The surface this antibody covers is a short loop running into a helix, with small and nonpolar side chains at one end and a cluster of acidic ones along its flank. It belongs to the nucleoside diphosphate kinase regulator from Polyangia, and the binder is an Fv, a pair of heavy and light variable domains. All structures and binding outcomes here are computed, not measured.

The target sequence: MSSPPIVVSVEDRDRLSRLIEQTATAIAESLEVELDRARVLPSHDVPPNVVVMNSDIEYEDTTTGQRRRVRLVYPSDANTTDGRISVLAPLGCALLGLQVGHEIDWRMPGGVRRLRVLGVTPPARKED

The starting design: VH: EVQLVQSGAEVKKPGSSVKVSCKASGYNVLTHGINWVRQAPGQGLEWMGEILLLYGIPFYAQKFQGRVTITADKSTSTAYMELSSLRSEDTAVYYCARGSRKGKGQYRLDYWGQGTTVTVSS VL: DIQMTQSPSSLSASVGDRVTITCRISENIKRRLAWYQQKPGKAPKLLIYAADKLEDGVPSRFSGSGSGTDFTLTISSLQPEDFATYYCQHSYYFPLTFGQGTKLEIK

Modelled complex:
Amino acid sequence: MSSPPIVVSVEDRDRLSRLIEQTATAIAESLEVELDRARVLPSHDVPPNVVVMNSDIEYEDTTTGQRRRVRLVYPSDANTTDGRISVLAPLGCALLGLQVGHEIDWRMPGGVRRLRVLGVTPPARKED
Amino acid sequence: EVQLVQSGAEVKKPGSSVKVSCKASGYNVLTHGINWVRQAPGQGLEWMGEILLLYGIPFYAQKFQGRVTITADKSTSTAYMELSSLRSEDTAVYYCARGSRKGKGQYRLDYWGQGTTVTVSS
Amino acid sequence: DIQMTQSPSSLSASVGDRVTITCRISENIKRRLAWYQQKPGKAPKLLIYAADKLEDGVPSRFSGSGSGTDFTLTISSLQPEDFATYYCQHSYYFPLTFGQGTKLEIK
Repeated sequence: MSSPPIVVSVEDRDRLSRLIEQTATAIAESLEVELDRARVLPSHDVPPNVVVMNSDIEYEDTTTGQRRRVRLVYPSDANTTDGRISVLAPLGCALLGLQVGHEIDWRMPGGVRRLRVLGVTPPARKED
Repeated sequence: EVQLVQSGAEVKKPGSSVKVSCKASGYNVLTHGINWVRQAPGQGLEWMGEILLLYGIPFYAQKFQGRVTITADKSTSTAYMELSSLRSEDTAVYYCARGSRKGKGQYRLDYWGQGTTVTVSS
Repeated sequence: DIQMTQSPSSLSASVGDRVTITCRISENIKRRLAWYQQKPGKAPKLLIYAADKLEDGVPSRFSGSGSGTDFTLTISSLQPEDFATYYCQHSYYFPLTFGQGTKLEIK
């Protein structure tokens, strides 16, 4: 019926759930649908090639062949000029919980897009 | 009392732009998305996009990407929708509406502005 | 995008009639559906959310039912103020879409 369940850490699931509960927006509803079907793992069990919050991602839009690099962040840290994409945006929601080499069809404005994760760099949590 | 008060009617020439405001009050305006919905004469409702005032990050229906800009001013609790390169088919009533959520799966547009008529004429 | 089709597109009815309007959806949206009423020259007004939950202040003659792909709005005993256009709307995932509307007219 739809794409395979995404993988998320318990920590990310919990923080994302609080974000969704505190924000009444249409994109948050889409994120909630994905989290409800997610495979939730203890944080130490999440493979390093899984897109987690604050990771750096290289991905390909297989429809256009375009490759991009972004960082997946919480909304307060978003800055598209610097490549920091909010999880409460269509692209951020689509990337969360994917693994390197996996593809997902994601419903976006203007049609369905196929995205492929090419690389993930785990978060560099130096300062807040 | 929850209120969404929109700016007044506008008459515009093709090729110009229009900016409609929506001032929200009577609730915690930062945590509820302001949605923009338009309705051409005799037609149904068409969702355009949304912004959450807390973060100021808009997103748009693809049909309007590149022509619409949705912004917010947290200090005045006001959202704005600007539509550029106007054409006659952009003649419509433009509404803002509050997104609200009581619990899981209960998102809806519970309060609407009075609407702003935009007429694009030659 | 999720397609939403309302039936009928219009209907005529008399005060006191029981009226049923349906909304069919191209995908399973669980129960993430709302119904709105709109009178000429006015903004839409929320009636039902989450398929069957009545918004505060809405008369109990309005009810909603269904899940998945088939949803129904029912008015149990039509009143003069109920002549309007009715829209369904999903909130399953981005973008939000509305049905095309059902115009309810006085007979």

Numbering runs sequentially along each chain and follows no antibody scheme. At the start, heavy Thr31 and Gly33 form backbone hydrogen bonds with target Ala24 in the loop, while both chains gather around target Ala26 and Ile27. Farther along the helix, heavy Arg101, heavy Lys104 and light Arg32 face the target's acidic Glu29, Glu32 and Asp36. Each mutant is built on the current lead, the best design so far, and compared with it.

Our calculations indicate that light Phe94→Val strongly favors complex formation. In CDR-L3, the phenylalanine lies against target Ile27 and Pro90. Valine keeps Ile27 and the backbone hydrogen bond to target Ser30, but trades Pro90 for Ala26. Heavy Glu50 also gains a hydrogen bond to the backbone of target Ile27, suggesting that the smaller side chain lets the helix settle more snugly. This mutant becomes the current lead.

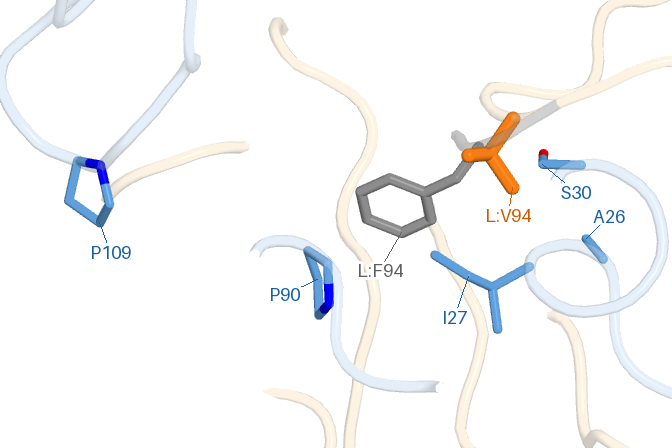
Light Phe94→Val, with the old side chain in gray, the new one in orange, and target Ala26, Ile27, Ser30 and Pro90 in blue. The close-ups each come from a single predicted structure, whose polar contacts are dashed; some don't hold up in repeat predictions, and the text doesn't count them.

Once heavy Tyr55→Ile + light Arg32→Tyr are made, the binder is expected to grip the target more loosely than the current lead does. In CDR-H2, isoleucine retains the tyrosine's contacts with target Pro75 and Leu88 and adds Ser86. In CDR-L1, the new tyrosine touches target Glu29 and Val33 but cannot replace the arginine's salt bridges to Glu29 and Glu32. Heavy Glu50 also loses its bond to target Ile27. New hydrogen bonds to Glu29 form elsewhere, yet the missing charge may outweigh them, though neither change is tested alone.

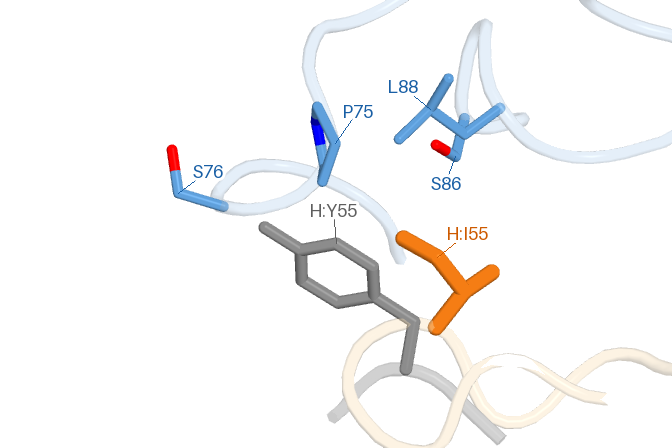
Heavy Tyr55→Ile beside target Pro75, Ser76, Ser86 and Leu88.

The binder bearing heavy Tyr107→Phe is predicted to engage the target less tightly than the current lead. Without its hydroxyl, this CDR-H3 ring still covers target Thr25, Ala26 and Glu29 but no longer reaches Ala24, and heavy Leu52 slips off target Thr23. A looser fit against the loop may be the cost, despite new contacts elsewhere.

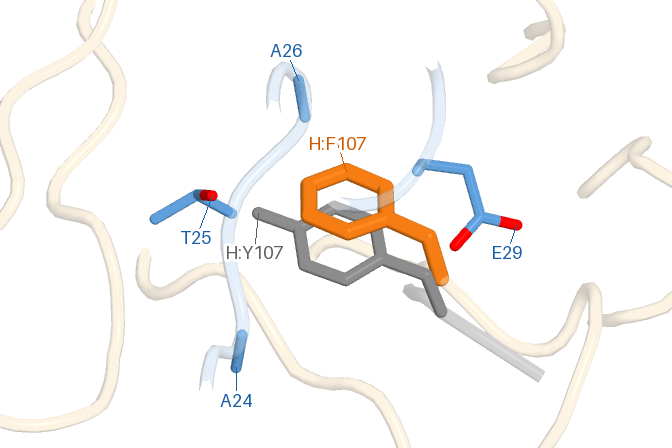
Heavy Tyr107→Phe with target Ala24, Thr25, Ala26 and Glu29.

For the heavy Tyr55→Glu + light Tyr92→Asp mutant, the computed strength of binding shrinks sharply. Heavy Tyr55 normally rests on target Pro75 and Leu88, and light Tyr92, in CDR-L3, on target Val33. The mutant cannot be placed reliably, so its contacts are unknown. Carboxylates are plausibly poor partners for these nonpolar spots, especially near an acidic helix, but the blame cannot be divided.

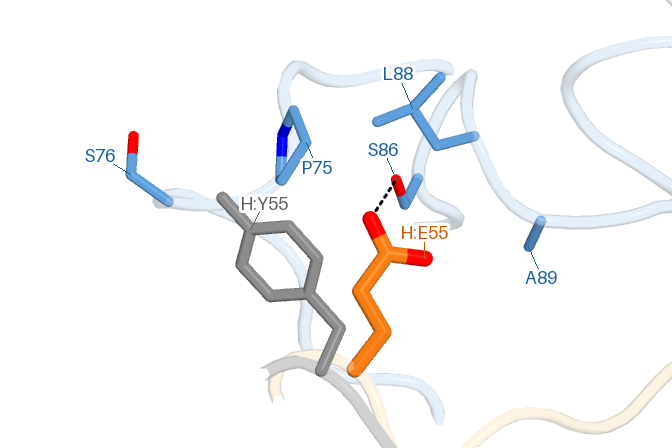
Heavy Tyr55→Glu near target Pro75, Ser86, Leu88 and Ala89.

Next comes heavy Tyr107→Phe + light Tyr93→Lys, which improves predicted affinity. This time the phenylalanine keeps all the tyrosine's partners, including target Ala24. In CDR-L3, lysine only grazes target Ser30, where tyrosine made fuller contact. Meanwhile light Arg32 gains a salt bridge to target Asp36, and heavy Gln62 a hydrogen bond to target Arg107. Since the heavy change alone is unfavorable, the lysine appears to make the difference, perhaps by adding positive charge near the acidic helix. Both changes are carried forward.

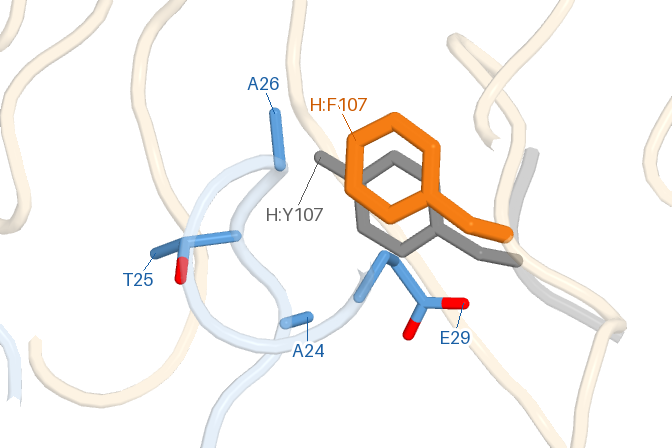
Heavy Tyr107→Phe against target Ala24, Thr25, Ala26 and Glu29.

Our calculations indicate that heavy His32→Trp + heavy Phe59→Leu disfavors complex formation. Each position keeps its partners: target Ala24 for the first, in CDR-H1, and target Ile27 and Pro90 for the second, in CDR-H2. However, heavy Thr31 loses its backbone bond to Ala24, and light Val94 parts from Ile27. The altered side-chain sizes may be nudging nearby residues out of place.

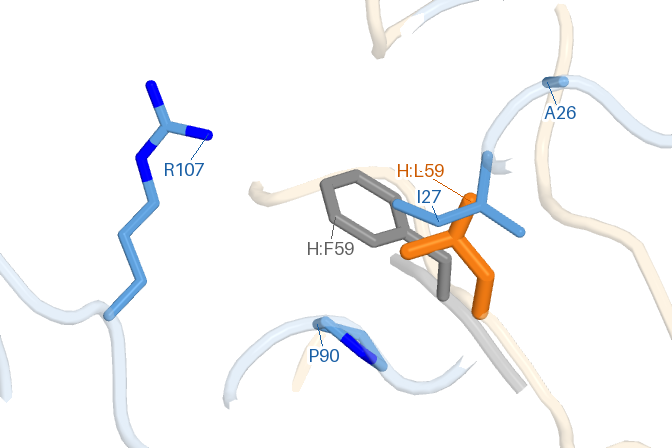
Heavy Phe59→Leu with target Ala26, Ile27, Pro90 and Arg107.

With heavy Arg101→Asn in place, the modelled grip is looser than the current lead's. This CDR-H3 arginine forms salt bridges with target Glu29 and Glu32 and a hydrogen bond to the backbone of Ile20. Asparagine still touches target Ala24 and hydrogen-bonds to Glu29, but it probably lacks both the reach and the charge this site favors.

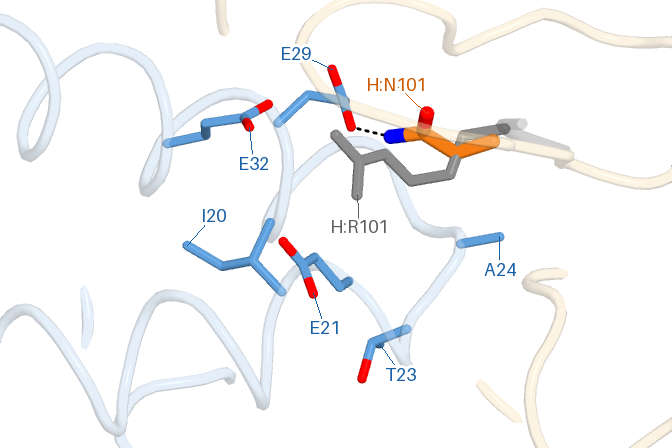
Heavy Arg101→Asn among target Ile20, Ala24, Glu29 and Glu32.

The binder bearing heavy Glu50→Ser is computed to engage the target less tightly than the current lead. The CDR-H2 glutamate lies against target Thr25 and Ala26 and accepts hydrogen bonds from the backbone of Ala26 and Ile27, whereas serine merely brushes Ala26. The first turn of a helix exposes backbone NH groups that suit a carboxylate, so even this acidic target seems to welcome a negative charge here.

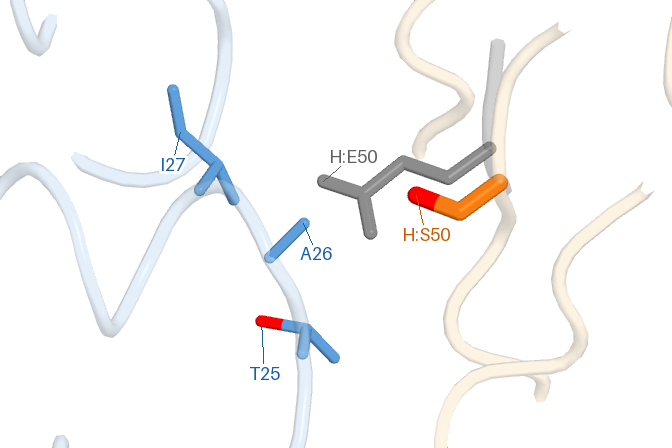
Heavy Glu50→Ser beside target Thr25, Ala26 and Ile27.

For the heavy Lys104→His + heavy Phe107→Arg mutant, predicted binding strength falls steeply. In the current lead's CDR-H3, the lysine touches target Glu32 and pairs with Asp36, while the phenylalanine covers the junction of loop and helix. No dependable arrangement emerges for the mutant. Histidine, mostly neutral, would likely forfeit the salt bridge, and arginine would put a charge where a ring fits closely. Either could be responsible.

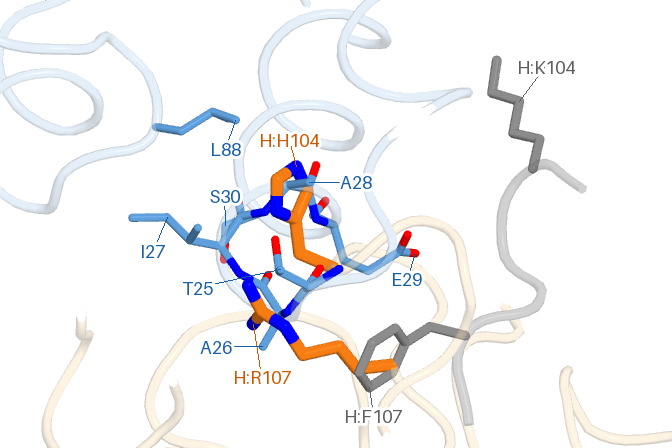
Heavy Lys104→His + heavy Phe107→Arg, laid onto the earlier design's pose, with target Thr25 through Ser30 and Leu88.

As for light Leu96→Tyr, it greatly weakens predicted affinity. The CDR-L3 leucine sits against target Ala26, in the middle of the interface. The mutant's placement is too uncertain to read contacts from, but a reasonable guess is that this crowded spot has no room for a rigid ring with a polar tip.

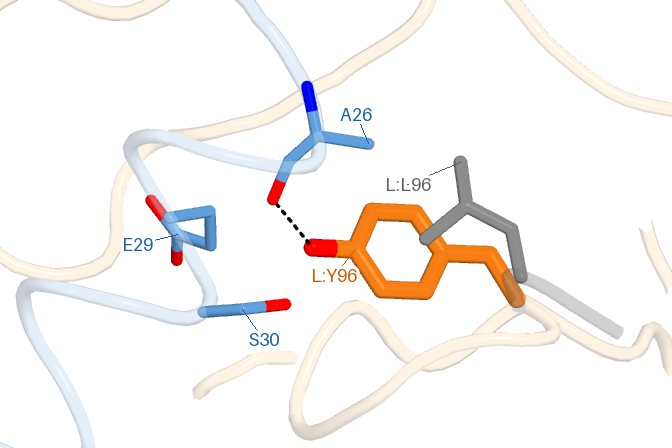
Light Leu96→Tyr with target Ala26, Glu29 and Ser30.

Our calculations indicate that light Tyr92→Asn disfavors complex formation. Tyrosine covers target Val33, while the small, polar asparagine only skims Val33 and Ser30. Heavy Phe107 also loses touch with target Ala24. In keeping with the earlier mutant carrying aspartate here, Val33 seems to prefer a broad, largely nonpolar partner.

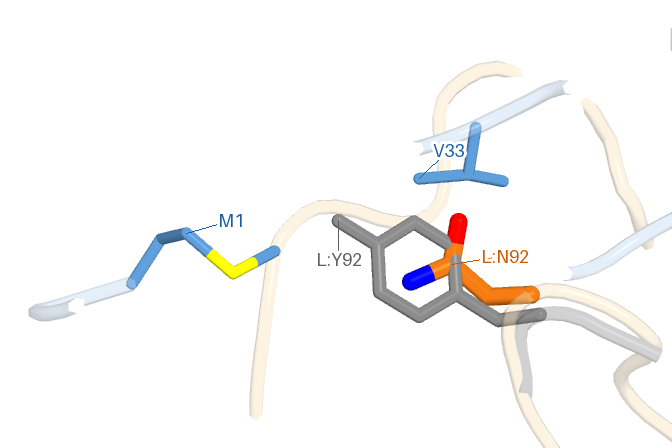
Light Tyr92→Asn near target Met1 and Val33.

Once heavy Gly99→Thr + heavy Gly105→Asp are made, the binder is expected to grip far more loosely than the current lead. Both lie in CDR-H3. Threonine meets target Ala24 and Thr25, where glycine hardly reached Ala24. Aspartate gives up its glycine's backbone hydrogen bond to target Glu32 and brings a negative charge close to Glu29 and Glu32. Repulsion is the likely culprit, though crowding by threonine may contribute, and heavy Glu50 again loses its bond to target Ile27.

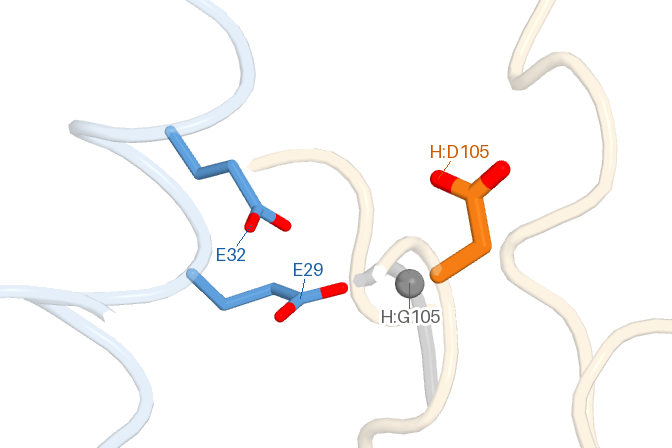
Heavy Gly105→Asp beside target Glu29 and Glu32.

The binder bearing light Ser91→Leu is predicted to engage the target more tightly than the current lead. Serine and leucine alike make only glancing contact with target Glu29 from this CDR-L3 position. Light Lys93 now settles against target Ser30, but heavy Arg101 loses its bond to target Ile20, and light Arg32 its bridge to target Asp36. These contacts do not explain the gain. The change is kept.

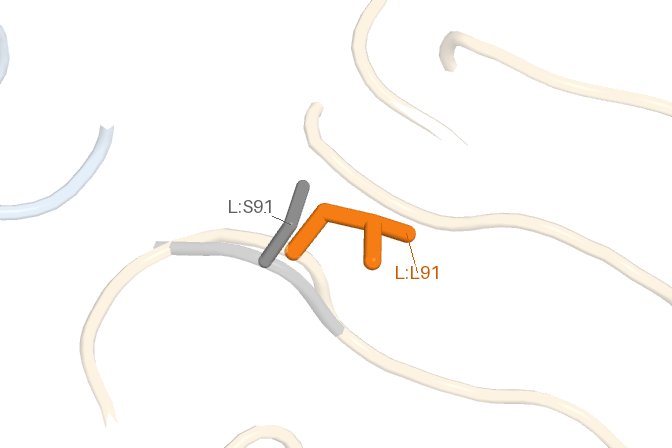
Light Ser91→Leu, with no target residue close enough to be drawn.

For the heavy Arg108→Glu mutant, the computed strength of binding stays about the same. Neither side chain holds a lasting contact with the target from this CDR-H3 position, which probably explains why a charge reversal is tolerated. The current lead keeps its arginine.

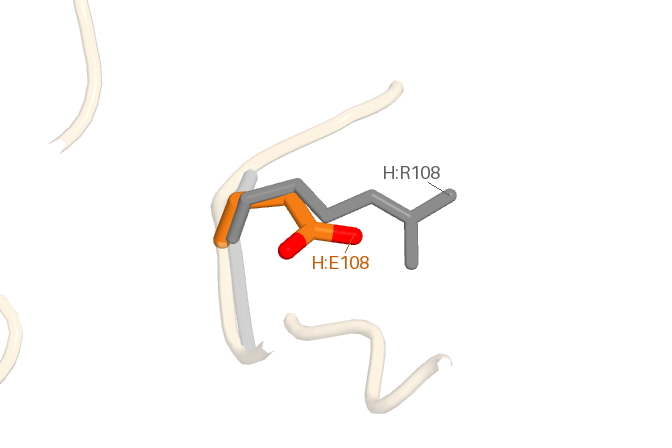
Heavy Arg108→Glu, with no target residue near enough to show.

The best design overall carries heavy Tyr107→Phe + light Ser91→Leu + light Tyr93→Lys + light Phe94→Val. It is predicted to bind far better than the starting design, and its interface is modelled with confidence.

Its sequence: VH: EVQLVQSGAEVKKPGSSVKVSCKASGYNVLTHGINWVRQAPGQGLEWMGEILLLYGIPFYAQKFQGRVTITADKSTSTAYMELSSLRSEDTAVYYCARGSRKGKGQFRLDYWGQGTTVTVSS VL: DIQMTQSPSSLSASVGDRVTITCRISENIKRRLAWYQQKPGKAPKLLIYAADKLEDGVPSRFSGSGSGTDFTLTISSLQPEDFATYYCQHLYKVPLTFGQGTKLEIK

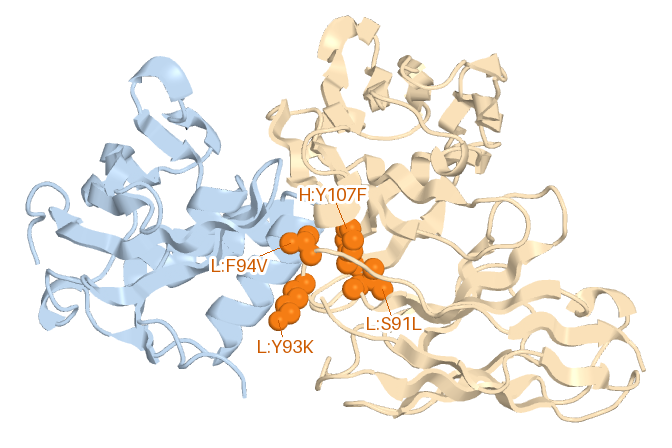
The whole final complex, with the target in pale blue, the binder in pale orange, and side chains that differ from the start as orange spheres.

Against this target, the predictions favor a close fit where the loop meets the helix. Heavy Thr31 and Gly33 hold target Ala24 through their backbones, and heavy Glu50 offers a carboxylate to the backbone of target Ala26 and Ile27. Around them, the preferred side chains are aliphatic at light 94 and 96 and aromatic at heavy 107, where phenylalanine comes out ahead only alongside light Lys93. Rings also appear to suit the outlying nonpolar spots: light Tyr92 on target Val33 and, judging only from paired changes, heavy Tyr55 and Phe59. Leucine is favored over serine at light 91, for reasons that remain unclear.

Opposite target Glu29, Glu32 and Asp36, the predictions favor long, positive side chains, most clearly heavy Arg101 and probably also heavy Lys104 and light Arg32. They argue against removing those charges, adding acids that face this cluster, shortening heavy Glu50, or placing bulky rings at light 94 and 96.